Designing a minibinder against HupB

The target is the DNA-binding protein HupB from Actinomycetes.

Target sequence: MNKADLVAELAEKLDINQADAAAAIEGTLDIIVRSVAQGKSVTIMGFGTFESRERAPRTARNPHTGDPIEVPATRSPAFRPGNYFRAVVKDGREDDGGISVRRSSSHTGFDA

Starting binder sequence: SNHEFSDRTDRRLAGAATAILAALMALLDAKENGRTSEIEPIKRALRAALDERRRIIREDLES

Folding the sequences together gives this model.
Amino acid sequence: MNKADLVAELAEKLDINQADAAAAIEGTLDIIVRSVAQGKSVTIMGFGTFESRERAPRTARNPHTGDPIEVPATRSPAFRPGNYFRAVVKDGREDDGGISVRRSSSHTGFDA
Amino acid sequence: SNHEFSDRTDRRLAGAATAILAALMALLDAKENGRTSEIEPIKRALRAALDERRRIIREDLES
Repeated sequence: MNKADLVAELAEKLDINQADAAAAIEGTLDIIVRSVAQGKSVTIMGFGTFESRERAPRTARNPHTGDPIEVPATRSPAFRPGNYFRAVVKDGREDDGGISVRRSSSHTGFDA
Repeated sequence: SNHEFSDRTDRRLAGAATAILAALMALLDAKENGRTSEIEPIKRALRAALDERRRIIREDLES
């Protein structure tokens, strides 16, 4: 599934045109990227958290030459799936992921 | 596109994107919970937020 497929499915689910669905997807992704780049996190309840993580300095190899290179400390984006998302994927449910992520749940310690 | 926006435009775009996300989440929630009477008002709010984003981009390109 690529972005065009996601846009078409969202437009169908929400009964909006594809131009609006595309703009909504792009606008949402844009705010996530901008927020994480500023060191903020973006949490979507039931879905997960987008965040920035710092990576320690390390030595790696140039993939073309094999020579060692020094990699300084960097920041990189990361995604931490929420409990509901992890549970649905673990159980292999084909349709449970067809609904929007839940706004709220009384389930703490959701079955793993 | 690869268009780079000014800092002012980026701040305005962040505000519009927040409104888009709020409307998108509200629309998904209304549809999931069968609150049919809320759907059209929320669609109008989503459209308004998307139009605002388009307007911000167009104004920046024309300045």

Every structure and outcome here comes from computation, and none has been measured in the laboratory.

Variant 1. In the binder's second helix, L46 grazes target I16 and A24, while R47 forms a salt bridge with target D20. What does L46Y/R47E do?

Result: Predicted affinity falls relative to the start, and the binder cannot be placed reliably. Glutamate may repel D20, or tyrosine's hydroxyl may fit poorly, but the paired swaps hide the cause.

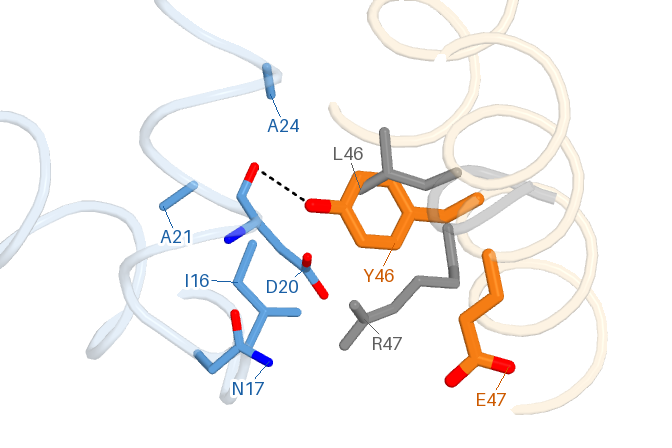
L46Y/R47E near target I16, D20 and A24, with old side chains gray, new ones orange and target residues blue. Here and below, any dashes link polar atoms that lie close in one sampled model; the text goes by what most predictions agree on, which may be fewer bonds.

Variant 2. Binder F5, in a loop, brushes target R34, and D29, in the first helix, makes a salt bridge with target R103. How does F5E/D29Y fare?

Result: The pair is predicted to be harmless, though the binding geometry is uncertain. The bridge to R103 may be dispensable.

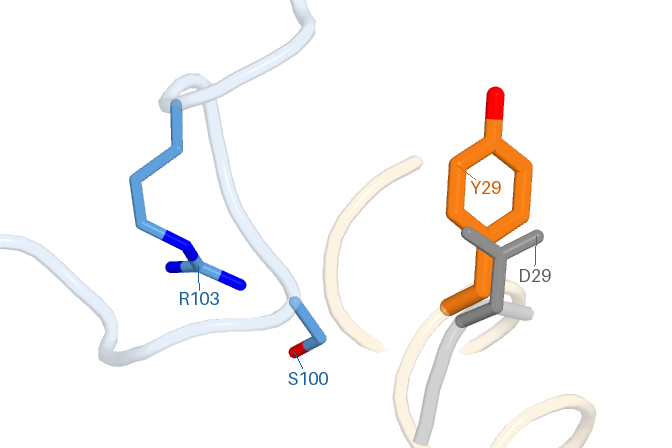
D29Y beside target S100 and R103.

Variant 3. Binder L28, in the first helix, rests against target K13, L14 and S100. What follows from L28A?

Result: Predicted binding is about the same. No dependable arrangement emerges, but leucine's bulk seems to add little here.

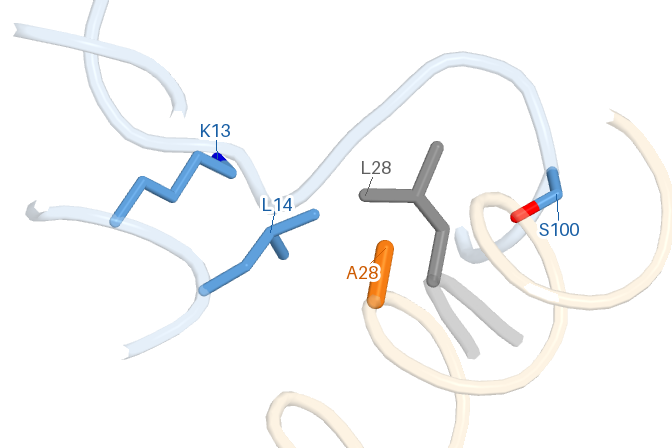
L28A with target K13, L14 and S100.

Variant 4. Binder E32, in the first helix, hydrogen-bonds to target S100, and R47 pairs with target D20. What is the effect of E32S/R47L?

Result: The predicted effect is neutral, with the binder's placement unresolved. Neither polar contact appears essential.

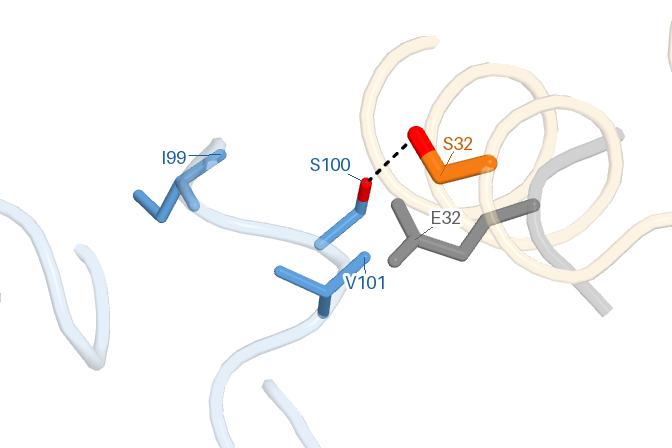
E32S near target I99, S100 and V101.

Variant 5. In the first helix, binder L24 lightly touches target L14 and T28, and E32 bonds to target S100. What happens with L24Q/E32W?

Result: These swaps are predicted to weaken binding, and they yield no trustworthy complex. Polar glutamine beside L14 or the bulk of tryptophan could be responsible. The start remains the best design so far.

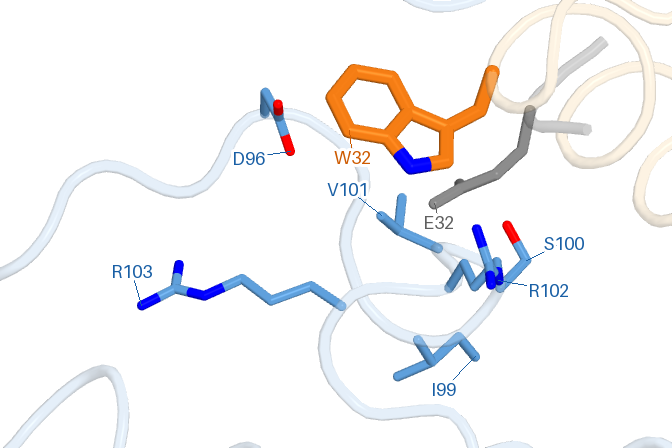
E32W among target I99, S100, V101 and R103.

Variant 6. Binder D10, in the first helix, forms a salt bridge with target R34, while L46 only just reaches target I16 and A24. How does D10T/L46F compare?

Result: Predicted affinity rises, and both swaps are carried forward. F46 sits against target I16, D20 and A24. T10 gives up the bridge and skims target I31 and Q38, while binder H3 gains a backbone hydrogen bond with R34. The aromatic ring plausibly fills space that leucine leaves open, although neither swap can be credited alone.

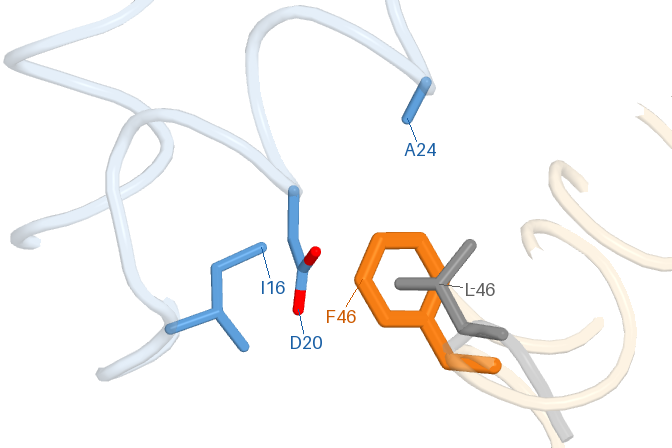
L46F with target I16, D20 and A24.

Variant 7. Binder R53, in the second helix, lies over target G27 and now forms a salt bridge with target D30. What does R53M do?

Result: The swap is predicted to be harmful and leaves the complex poorly defined. Methionine is long but uncharged, so losing the pairing with D30 is a likely cause.

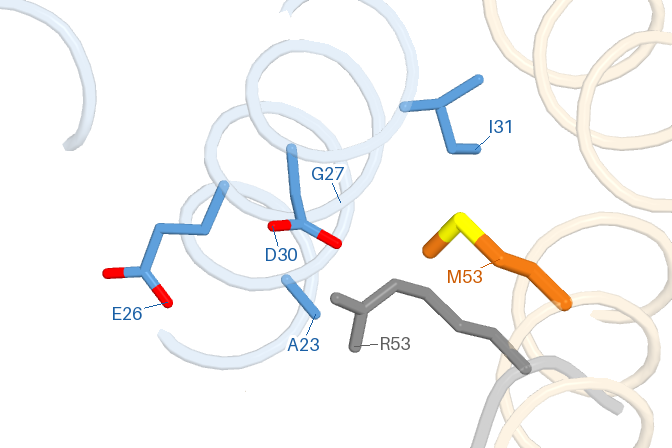
R53M near target G27 and D30.

Variant 8. Binder A14, in the first helix, has glancing contact with target I31. What comes of A14M?

Result: Predicted affinity holds steady, and the swap is not kept. M14 reaches target V42 while binder L28 loses contact with target S100, changes that may offset each other or matter little.

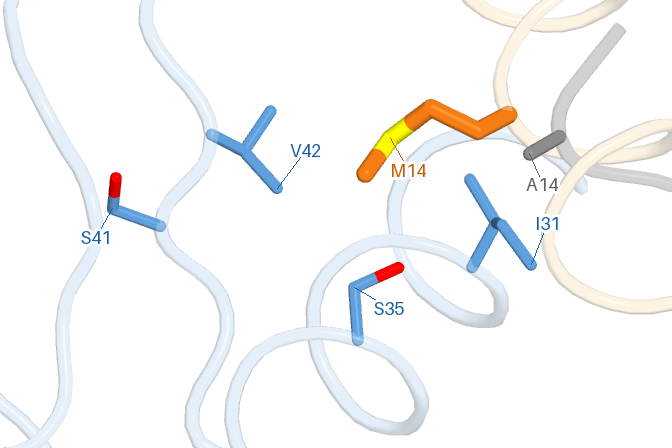
A14M with target I31, S35 and V42.

Variant 9. Binder L50, in the second helix, nestles against target D20, A23 and A24. How does L50W fare?

Result: There is a large predicted loss, with no reliable placement of the binder. The target's small alanines probably let the helices approach closely, leaving too little room for tryptophan.

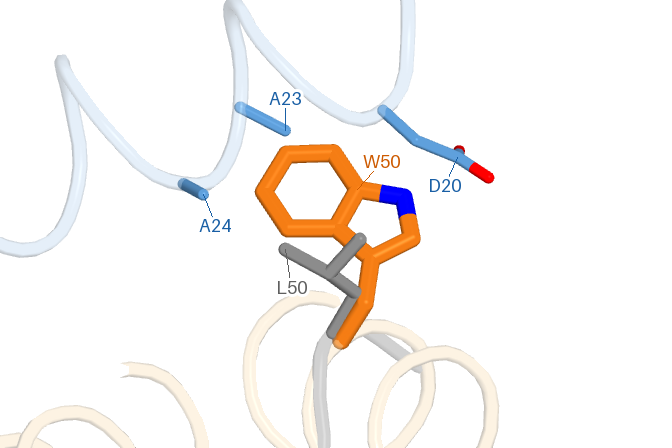
L50W laid onto the earlier design's pose, beside target D20, A23 and A24.

Variant 10. Binder A17, in the first helix, contacts target I31. What is the effect of A17V?

Result: It is predicted to strengthen binding greatly and joins the best design so far. V17 touches target T28 as well as I31. Elsewhere, binder L24 settles against target L14, and L28 parts from target S100. Valine's extra methyl groups likely fill a gap between the helices.

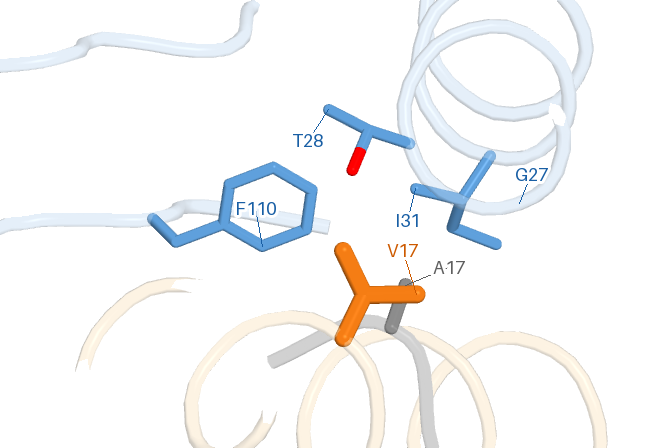
A17V near target G27, T28 and I31.

Variant 11. Binder F46 lies against target I16, D20 and A24. What happens with F46Y?

Result: The predicted effect is strongly negative, and the bound arrangement is uncertain. Tyrosine adds only a hydroxyl, which may crowd the site or be buried without a hydrogen-bond partner. This could also bear on variant 1.

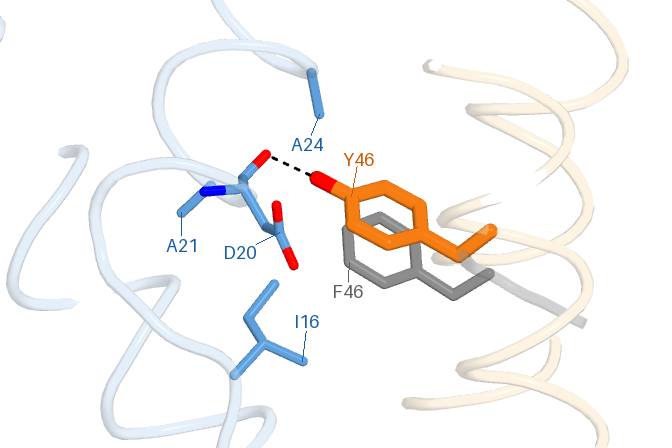
F46Y with target I16, D20, A21 and A24.

Variant 12. Binder F5 now leans on target R34, and L27, in the first helix, meets target L14. How does F5L/L27F compare?

Result: Predicted affinity falls sharply, with no clear binding geometry. Removing the ring beside R34 may cost packing, or adding one beside L14 may cause crowding; the two cannot be separated.

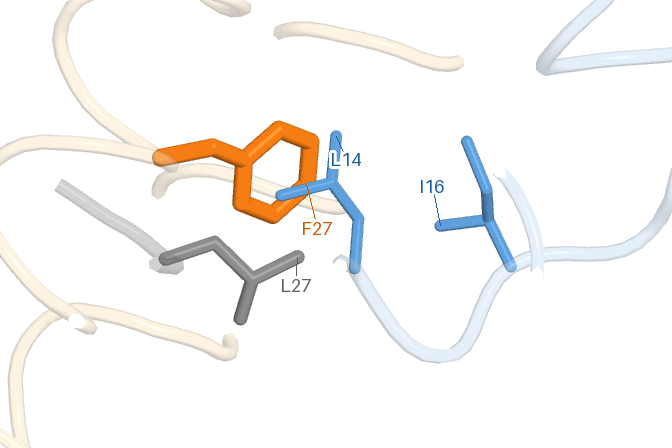
L27F beside target L14 and I16.

Variant 13. Binder R47 touches target D20 and forms a salt bridge with it. What does R47K do?

Result: Predicted binding is essentially unchanged, and arginine stays. K47 also bridges to D20, though the tolerance of leucine in variant 4 suggests that a positive charge is optional here.

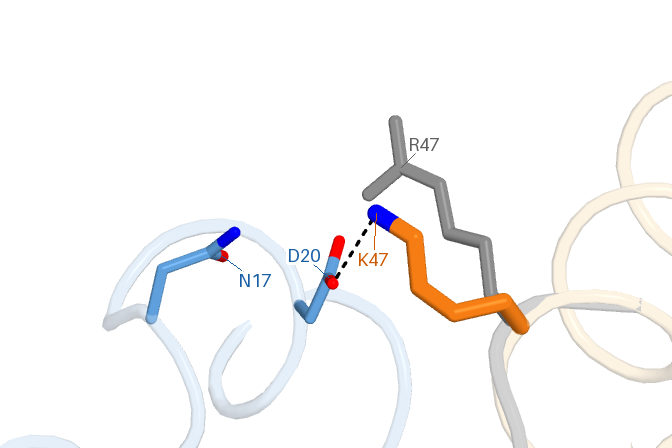
R47K near target N17 and D20.

Variant 14. The ring of binder F46 covers target I16, D20 and A24. What follows from F46K?

Result: This swap is predicted to be very harmful, and no credible complex emerges. Lysine could in principle pair with D20, but the site seems to need a broad nonpolar surface against I16 and A24.

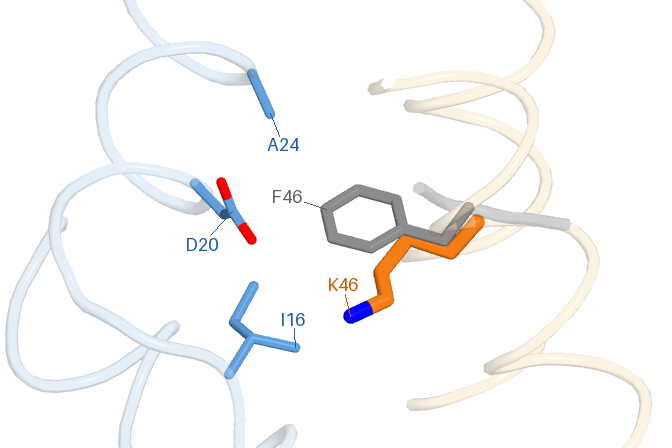
F46K with target I16, D20 and A24.

Variant 15. Binder L13, in the first helix, presses on target I31. How does L13V fare?

Result: It brings a predicted gain and is carried forward. V13 still meets I31, while binder F5 gains contact with I31 and a backbone hydrogen bond with target Q38. The shorter side chain may make room for the binder's loop.

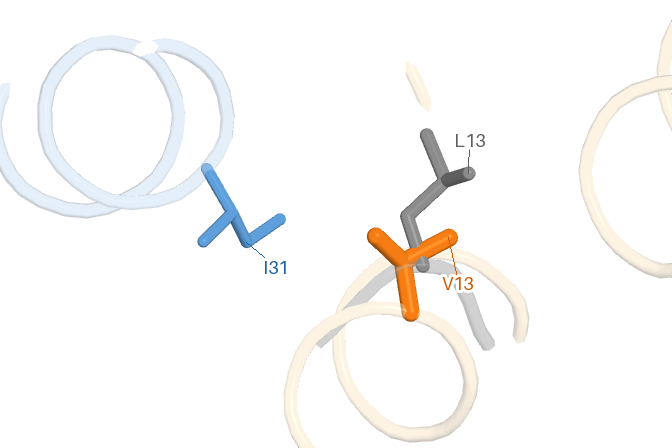
L13V beside target I31.

Variant 16. Binder M25, in the first helix, rests on target I99. What comes of M25L?

Result: The predicted effect is neutral, so methionine is retained. L25 contacts target F110 instead, apparently trading one hydrophobic contact for a comparable one.

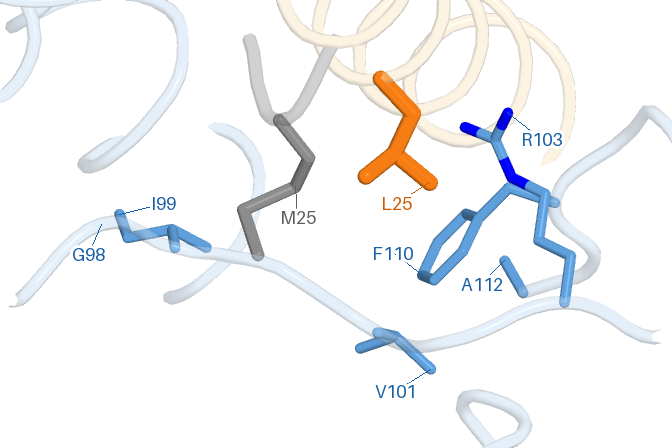
M25L near target I99 and F110.

Variant 17. Binder V13 sits against target I31. What happens with V13M?

Result: It is predicted to weaken binding severely. M13 still touches I31, but binder F5 no longer does. As with leucine, a longer side chain here probably keeps F5 away.

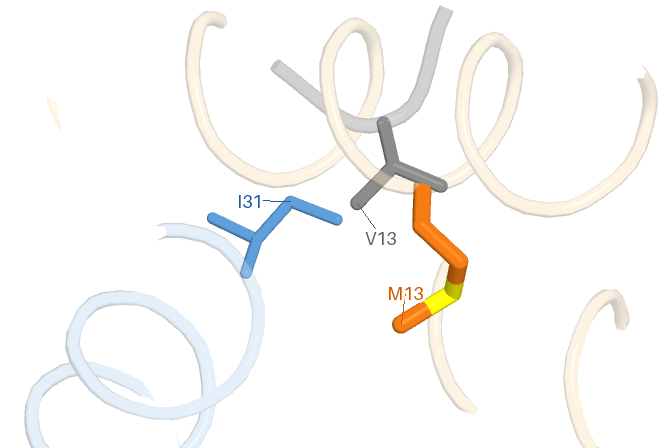
V13M beside target I31.

The best design overall is variant 15, which carries D10T/L13V/A17V/L46F. Its predicted binding is far stronger than that of the start, and its interface is modelled with confidence.

Final binder sequence: SNHEFSDRTTRRVAGAVTAILAALMALLDAKENGRTSEIEPIKRAFRAALDERRRIIREDLES

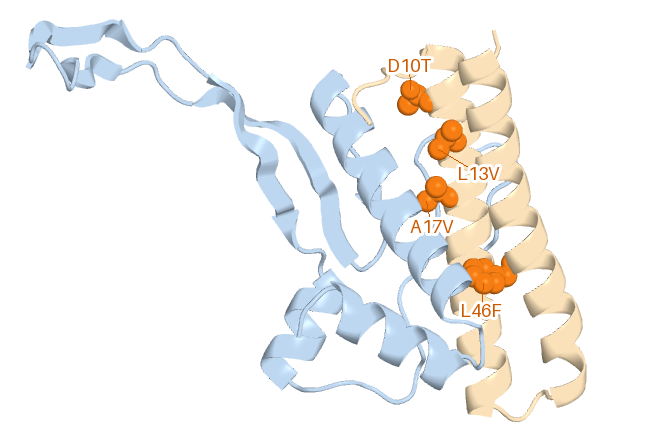
The whole final complex, with the target pale blue, the binder pale orange and side chains that differ from the start as orange spheres.

The predictions favor closely fitted nonpolar side chains along the target helix bearing A24, T28 and I31. On the binder's first helix, they favor valine at 17, against target T28 and I31, and valine at 13, which seems to let binder F5 reach I31 too. On the second helix, they favor phenylalanine at 46 and leucine at 50, around target A24. Binder L24 and L27 extend the packing to target L14.

Among polar contacts, binder R53 opposite target D30 has the clearest support. Binder T10 hydrogen-bonds to target Q38 in the final model, but its separate contribution is unknown. Binder positions 14, 25, 28 and 47 each accept a swap with little predicted change.

The predictions argue against tyrosine or lysine at 46, tryptophan at 50, longer side chains at 13 and losing the charge at 53. They also disfavor L24Q/E32W and F5L/L27F as pairs. At the sensitive positions, being hydrophobic appears insufficient: the side chain also has to match the space available.